User: The target is translation initiation factor IF-1, a small protein that helps start protein synthesis.

Target sequence: MKGNRKRKRKDITRENTRQESLESTKDSAIRVPGIALESLPGNLFTVELTENGHKVVAYLAGKMMKHKIWVLPGDQVTVELSPYDLSRGRIIWRKPEK

Starting antibody Fv: VH: QVQLQESGPGLVAPSQSLSITCTVSGFSLTSYGVNWVRQPPGKGLEWLGMIAYNGGTGYNSALKSRLSISKDNSKSQVFLKMNSLHTDDTARYYCARGRFFNFAYWGQGTTVTVSS VL: DIVLTQSPASLSASVGETVTITCRASGNIDNELAWYQQKQGKSPQLLVYYASRLEDGVPSRFSGSGSGTQYSLKINSLQPDDFGSYYCQHDDEYTTFGGGTKLEIK

Structure prediction before any mutation:
Amino acid sequence: MKGNRKRKRKDITRENTRQESLESTKDSAIRVPGIALESLPGNLFTVELTENGHKVVAYLAGKMMKHKIWVLPGDQVTVELSPYDLSRGRIIWRKPEK
Amino acid sequence: QVQLQESGPGLVAPSQSLSITCTVSGFSLTSYGVNWVRQPPGKGLEWLGMIAYNGGTGYNSALKSRLSISKDNSKSQVFLKMNSLHTDDTARYYCARGRFFNFAYWGQGTTVTVSS
Amino acid sequence: DIVLTQSPASLSASVGETVTITCRASGNIDNELAWYQQKQGKSPQLLVYYASRLEDGVPSRFSGSGSGTQYSLKINSLQPDDFGSYYCQHDDEYTTFGGGTKLEIK
């Protein structure tokens, strides 16, 4: 979810001065860094969140599969956490390999 | 066992306000968000809004000016408030718990009739 | 905002037949689509999420497919217990449901 990014102290750029966000958007959209730990049945992944060490179960977001982006154990990823289920999310980005 | 139970007024007059309580058990509101969905008699499902585990909210844009969703984590209760009721607000109102980004657990729903 | 259009609005079929219900999105939703079954007088039940993943406990005769803007729910070998209404759902900034498809047994 592209939440309402209005008047936060950490964001002083053009985004703060030009809010296109919806007044009633799901401002609970949380995108956090993690490390893919293992692949699970059904094309799911266990991901350890970098900031707190918690483990979540996530599937690859459609955009990643559309662009043929694979995730393997050890990959650095960004997870969009479900606002409805703290232990679940979807992988929306993988750090490119060199 | 995950359970959700809606409790509402049944009958409400037009122009008044609606309050419905969703009481949950088997999970914590600090770990799971709750969605509100209604269904007018003989019609389809309409999403109303949600409250996330961290308290963030989102609303159906067509109804946002009349809706408010809040919760009390310690009482395991989620509250739906809707102002300025119309007869078109007659519906069965559900609360639902998410799993991933979809609604895996639903309450039985409570019927609200808006009539003078 | 994404609008979901389901077709047909209602459908009659015999036990043992295979039926397909469709859901068209007004824009690309990248497989972020779910299907629900609602039996008469009951709450909705999640059948399929992420376009094609079956929820635990759902019979394998149900299957979801599609990509982009076009999605389908297929029910093989229709059983008497399958009649009711079916809804597609997309979750993004907003959650939206399709208008529903009522499946009646002949």

Where does the antibody sit?

Reply: It covers the strand carrying Y59, the helix from G62 to K66, the stretch from E80 to R90 and the loop around K26. H: and L: mark the binder's heavy and light chains, each numbered sequentially; target residues have no prefix. All structures and outcomes here are computed predictions, not measurements.

User: I'm planning H:F100Y as the first candidate. What happens to binding?

Reply: Predicted binding stays about the same. H:F100, in CDR-H3, lies against V57, Y59 and R88, with backbone hydrogen bonds to S82 and D85. Tyrosine gains a hydrogen bond to R88 but loses V57 and the D85 bond, apparently an even trade. The starting design remains the running best.

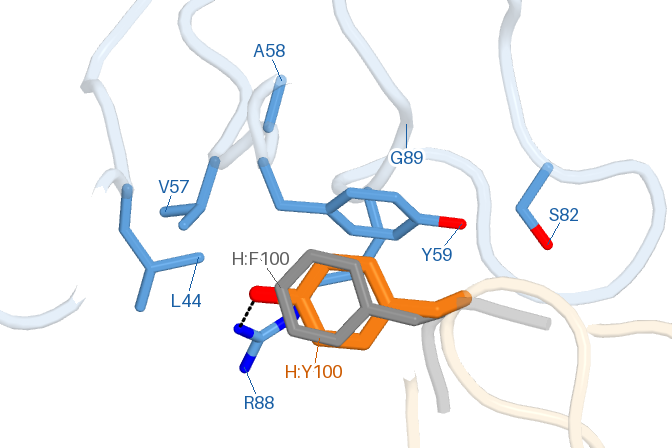
H:F100Y near V57, Y59 and R88, with the old side chain gray, the new one orange and target residues blue. These views use one predicted model apiece and draw its polar contacts as dashes; the text goes by what most predictions agree on, which may be fewer bonds.

User: With H:F100E, would binding suffer?

Reply: Yes, predicted binding suffers, so phenylalanine stays. Glutamate has no reliable modelled placement. Although R88 offers an opposite charge, losing the ring against V57 and Y59 probably matters more.

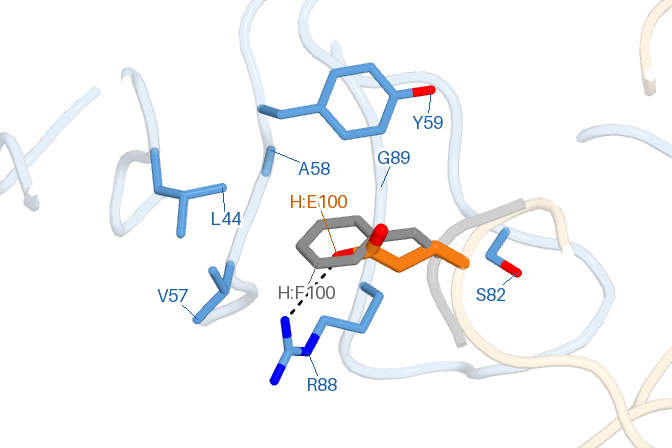
H:F100E with V57, Y59 and R88.

User: Does L:E32A improve affinity?

Reply: No, predicted affinity drops, and the swap is set aside. L:E32, in CDR-L1, hydrogen-bonds to Y59 and forms a salt bridge with R90. Alanine can do neither, a likely cause, though its own pose is uncertain.

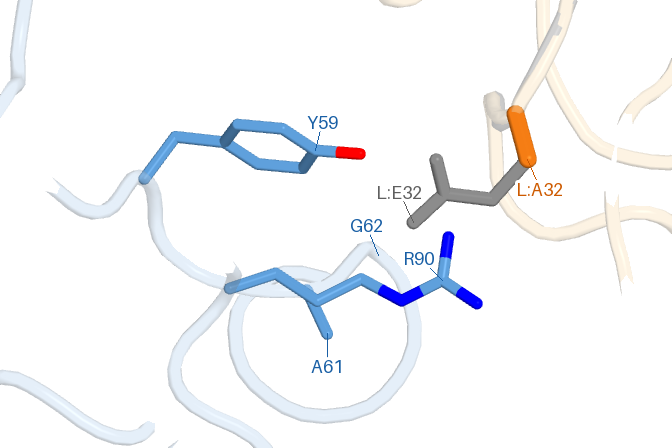
L:E32A, overlaid on the earlier pose, with Y59 and R90.

User: Can I order H:Y32I without worrying about losing binding?

Reply: No, binding likely drops. H:Y32, in CDR-H1, rests against D85. The isoleucine complex is too uncertain to read, but a short, branched chain may be a poor substitute for that flat ring.

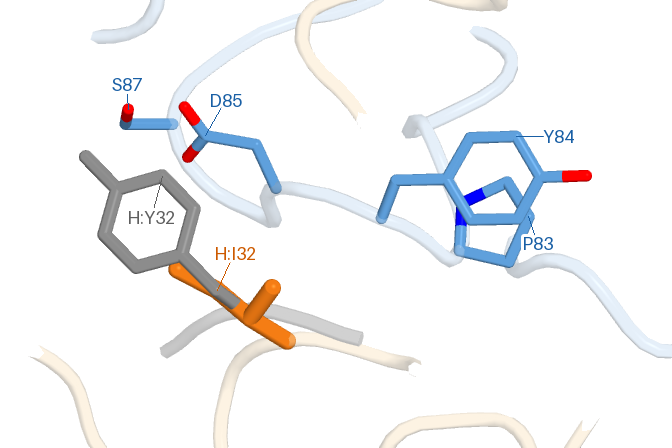
H:Y32I beside Y84 and D85.

User: Should H:Y32L go into the affinity-maturation round?

Reply: No, it is predicted to undermine binding, again without a dependable pose. Both aliphatic swaps remove the ring and its hydroxyl, suggesting that hydrophobicity alone is insufficient beside D85. Tyrosine stays.

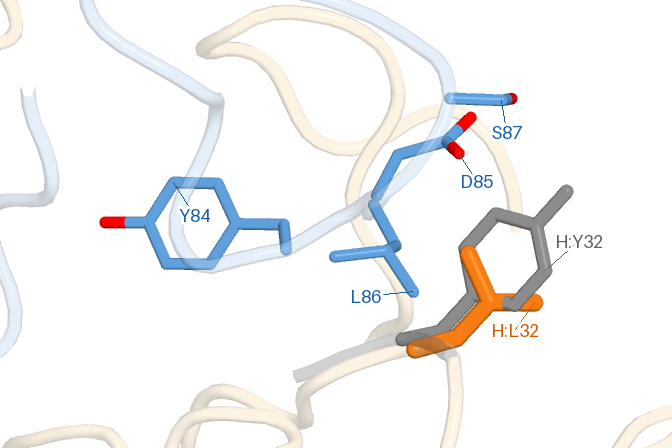
H:Y32L with Y84, D85 and L86.

User: What happens to binding if I introduce L:Y94E?

Reply: Predicted binding stays put, as does the running best. L:Y94, in CDR-L3, only grazes K26. Glutamate finds no lasting contact despite that nearby positive charge.

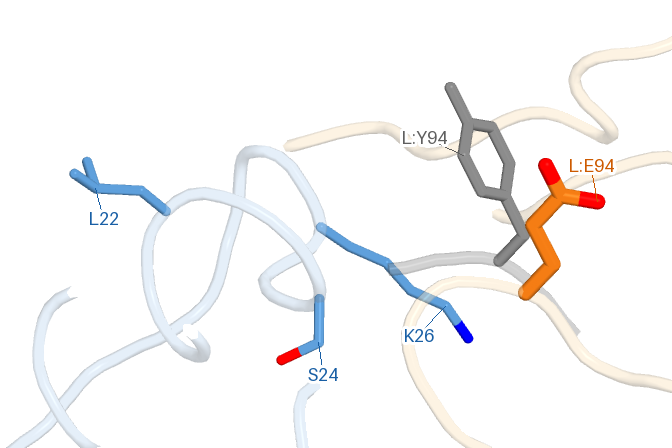
L:Y94E near S24 and K26.

User: Would binding suffer from H:G98N?

Reply: Yes, it is expected to suffer, so glycine stays. H:G98, in CDR-H3, just brushes Y84 and D85, and the variant's pose is unresolved. Those contacts explain little; a side chain might crowd the site or alter the loop's shape.

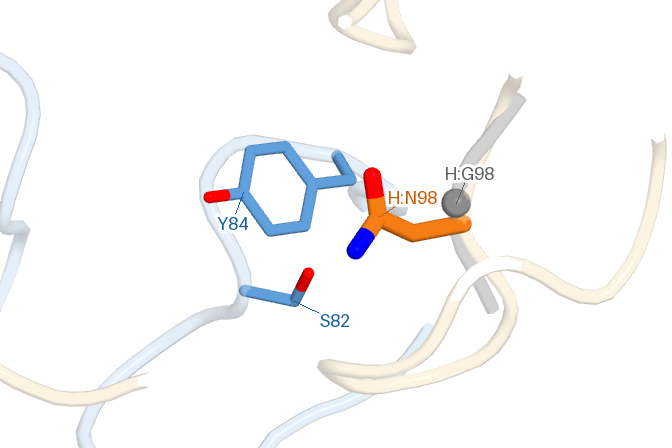
H:G98N, overlaid on the earlier pose, with S82 and Y84.

User: Is affinity any better with L:Y94S?

Reply: No, predicted affinity is steady. Serine skims T25 instead of K26, and L:Y50 loses touch with M65. This position seems peripheral, and the starting design is still the running best.

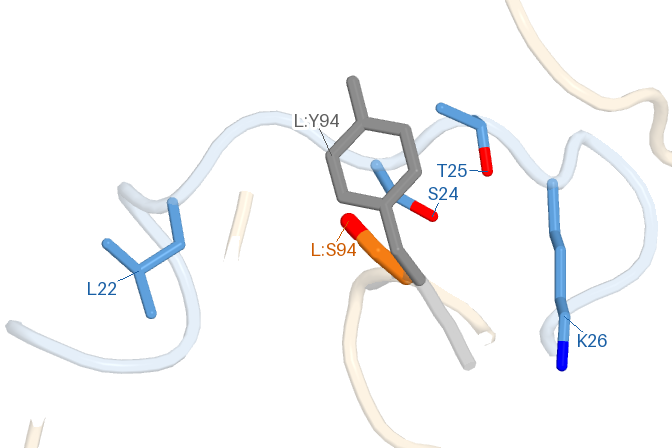
L:Y94S near T25 and K26.

User: Can I order H:M50Y without risking binding?

Reply: Yes, binding should improve. H:M50, in CDR-H2, touches K26, P83 and Y84. Tyrosine keeps these and reaches S28 with a hydrogen bond, while L:E93 gains a backbone hydrogen bond to K26. A firmer hold on that loop plausibly explains the gain. This becomes the running best.

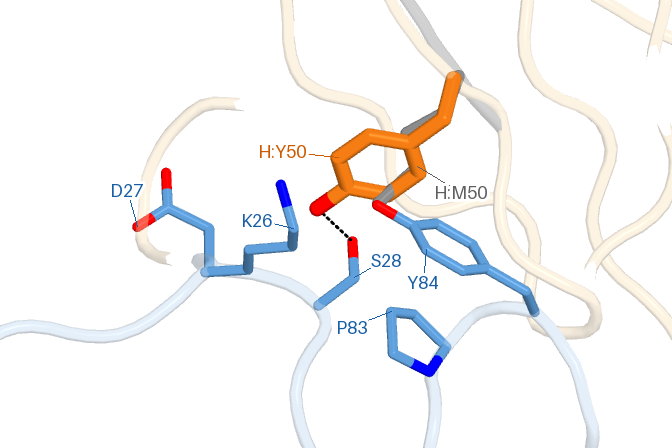
H:M50Y among K26, S28, P83 and Y84.

User: Does H:F101W belong in the maturation round?

Reply: Yes, it is predicted to boost binding. In CDR-H3, both rings contact Y59, E80 through P83, G89 and R90, so the larger indole may simply fill the space better. H:R99 now leans on R88 and H:F100 on G89, although H:Y50 loses P83 and L:E32 packs less against R90. The running best now carries H:M50Y+H:F101W.

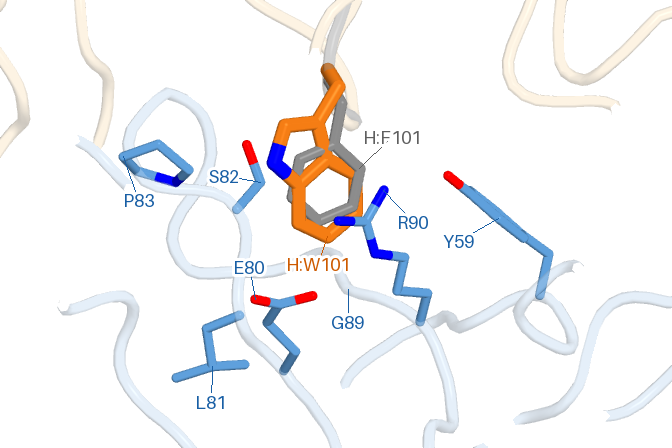
H:F101W with Y59, E80 through P83, G89 and R90.

User: I'm planning H:F100L on that background. What happens?

Reply: Predicted binding falls sharply, so phenylalanine stays. Its ring covers V57, Y59, R88 and G89, whereas leucine yields no trustworthy pose. With tyrosine tolerated and glutamate and leucine disfavored, the site appears to want an aromatic face.

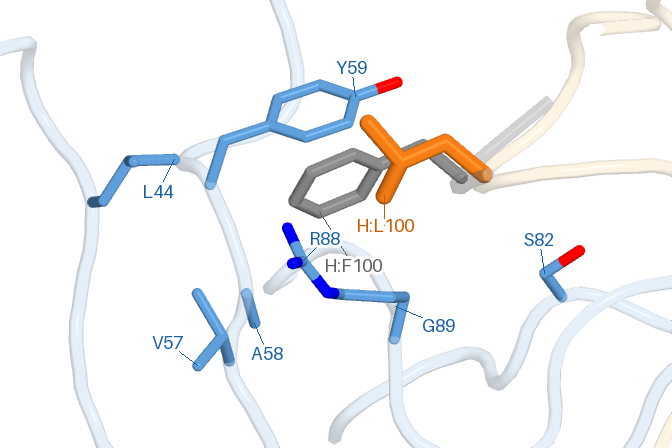
H:F100L with V57, Y59, R88 and G89.

User: If L:R53N were made, would binding suffer?

Reply: No, predicted binding actually improves. L:R53, in CDR-L2, hydrogen-bonds to the backbones of G42 and N43. Asparagine keeps only the G42 bond but also nestles against that residue, while L:Y50 trades packing on G62 for M65. The contacts don't settle why this helps; a short, neutral side chain may suit this loop better. The swap joins the running best.

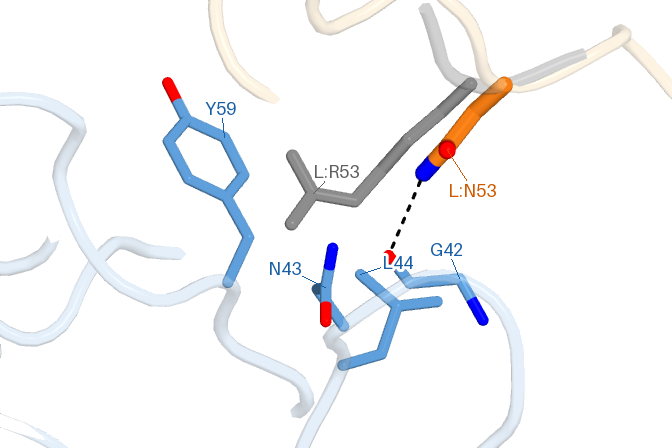
L:R53N beside G42, N43 and L44.

User: Does going back with H:Y50M improve affinity?

Reply: No, predicted affinity drops. Methionine regains P83 but gives up the S28 hydrogen bond, and new contacts from H:Y53 to Y84 and L:T95 to K26 evidently don't compensate. This supports a role for the hydroxyl, and tyrosine is kept.

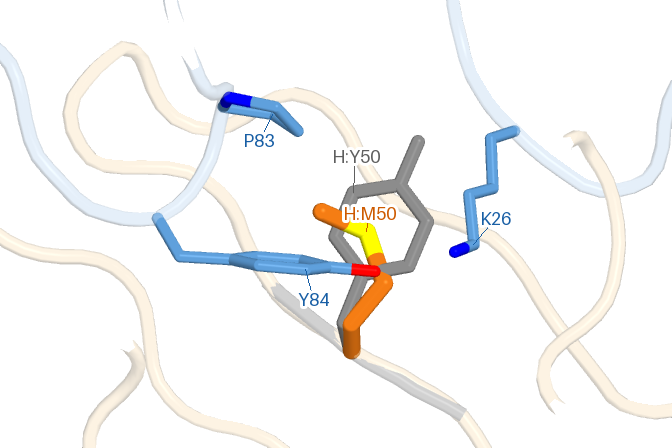
H:Y50M, with the earlier binder overlaid on the new pose, near K26, P83 and Y84.

User: Can I safely order L:D30E?

Reply: Yes, binding should hold steady. L:D30, in CDR-L1, touches G62 and K63; the longer glutamate touches G62 and K66. Exchanging one lysine neighbor for another seems to gain nothing, so the running best keeps aspartate.

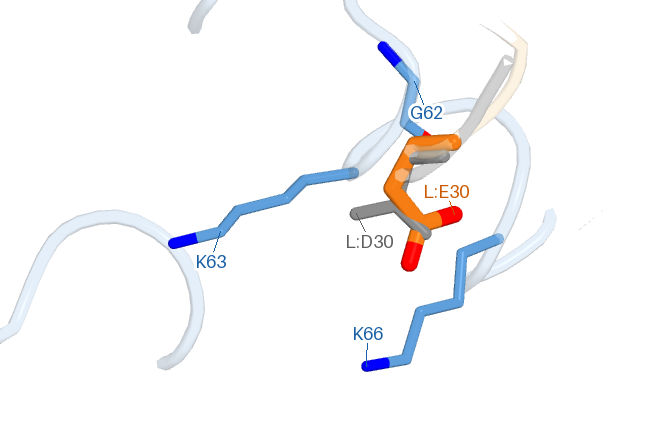
L:D30E with G62, K63 and K66.

User: Should H:Y53I go into the maturation round?

Reply: No, it looks harmful to predicted binding. H:Y53, in CDR-H2, spans I30, S82, P83, D85 and L86 and hydrogen-bonds to the S82 backbone. Isoleucine keeps the main-chain bond with P83 and adds Y84, but loses I30 and S82. It probably lacks the necessary reach and hydroxyl, so tyrosine stays.

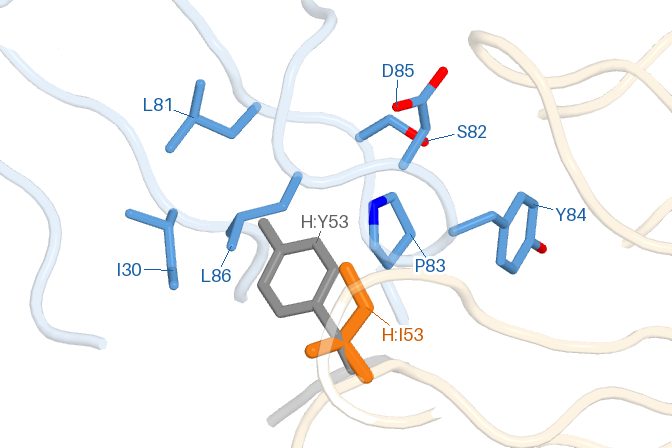
H:Y53I with I30 and L81 through L86.

User: What happens to binding with H:Y50W?

Reply: Predicted binding decreases greatly. Tryptophan touches K26, P83 and Y84 but makes no hydrogen bond to S28, and H:Y53 loses its contacts with S82 and D85. The bulkier ring may disturb the neighboring fit, and it is not carried forward.

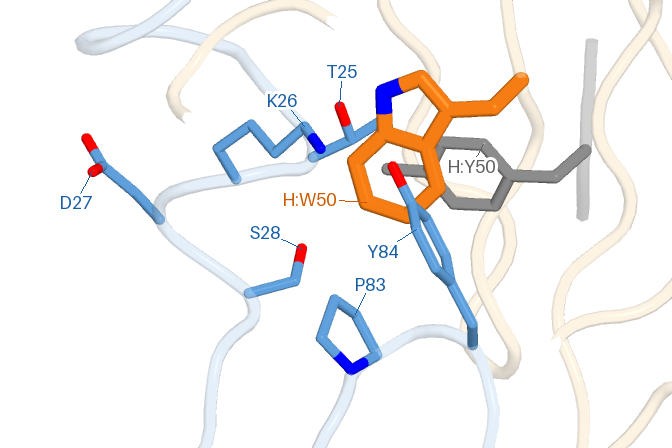
H:Y50W among K26, S28, P83 and Y84.

User: Which design comes out best overall?

Reply: The one carrying H:M50Y+H:F101W+L:R53N, which is predicted to bind far better than the start and has a confidently modelled interface.

Its sequence: VH: QVQLQESGPGLVAPSQSLSITCTVSGFSLTSYGVNWVRQPPGKGLEWLGYIAYNGGTGYNSALKSRLSISKDNSKSQVFLKMNSLHTDDTARYYCARGRFWNFAYWGQGTTVTVSS VL: DIVLTQSPASLSASVGETVTITCRASGNIDNELAWYQQKQGKSPQLLVYYASNLEDGVPSRFSGSGSGTQYSLKINSLQPDDFGSYYCQHDDEYTTFGGGTKLEIK

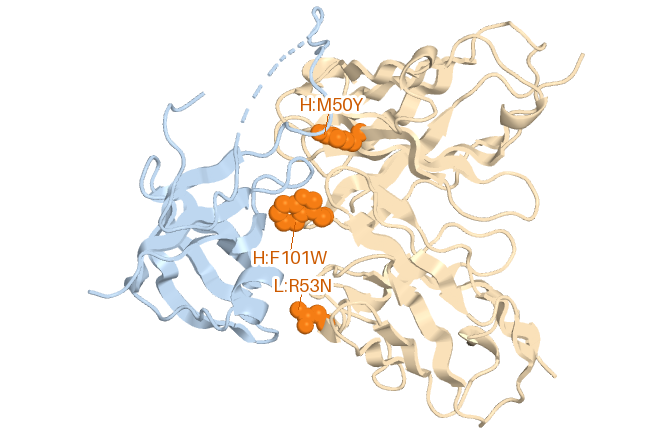
The final complex, target pale blue and binder pale orange, with side chains that differ from the start as orange spheres.

User: What does this target want from a binder?

Reply: The predictions favor aromatic rings around Y59 and the E80 to R90 stretch: phenylalanine or tyrosine at H:100, tryptophan at H:101, and tyrosine at H:32 and H:53. They also favor well-placed polar groups: tyrosine at H:50 reaching S28, glutamate at L:32 pairing with Y59 and R90, and asparagine at L:53 beside G42. L:94 tolerates glutamate or serine, and L:30 takes either acid.

They disfavor aliphatic replacements for the rings at H:32, H:53 and H:100, glutamate at H:100, alanine at L:32 and asparagine in place of H:G98. Extra bulk depends on the site: tryptophan is predicted to help at H:101 and to cost heavily at H:50.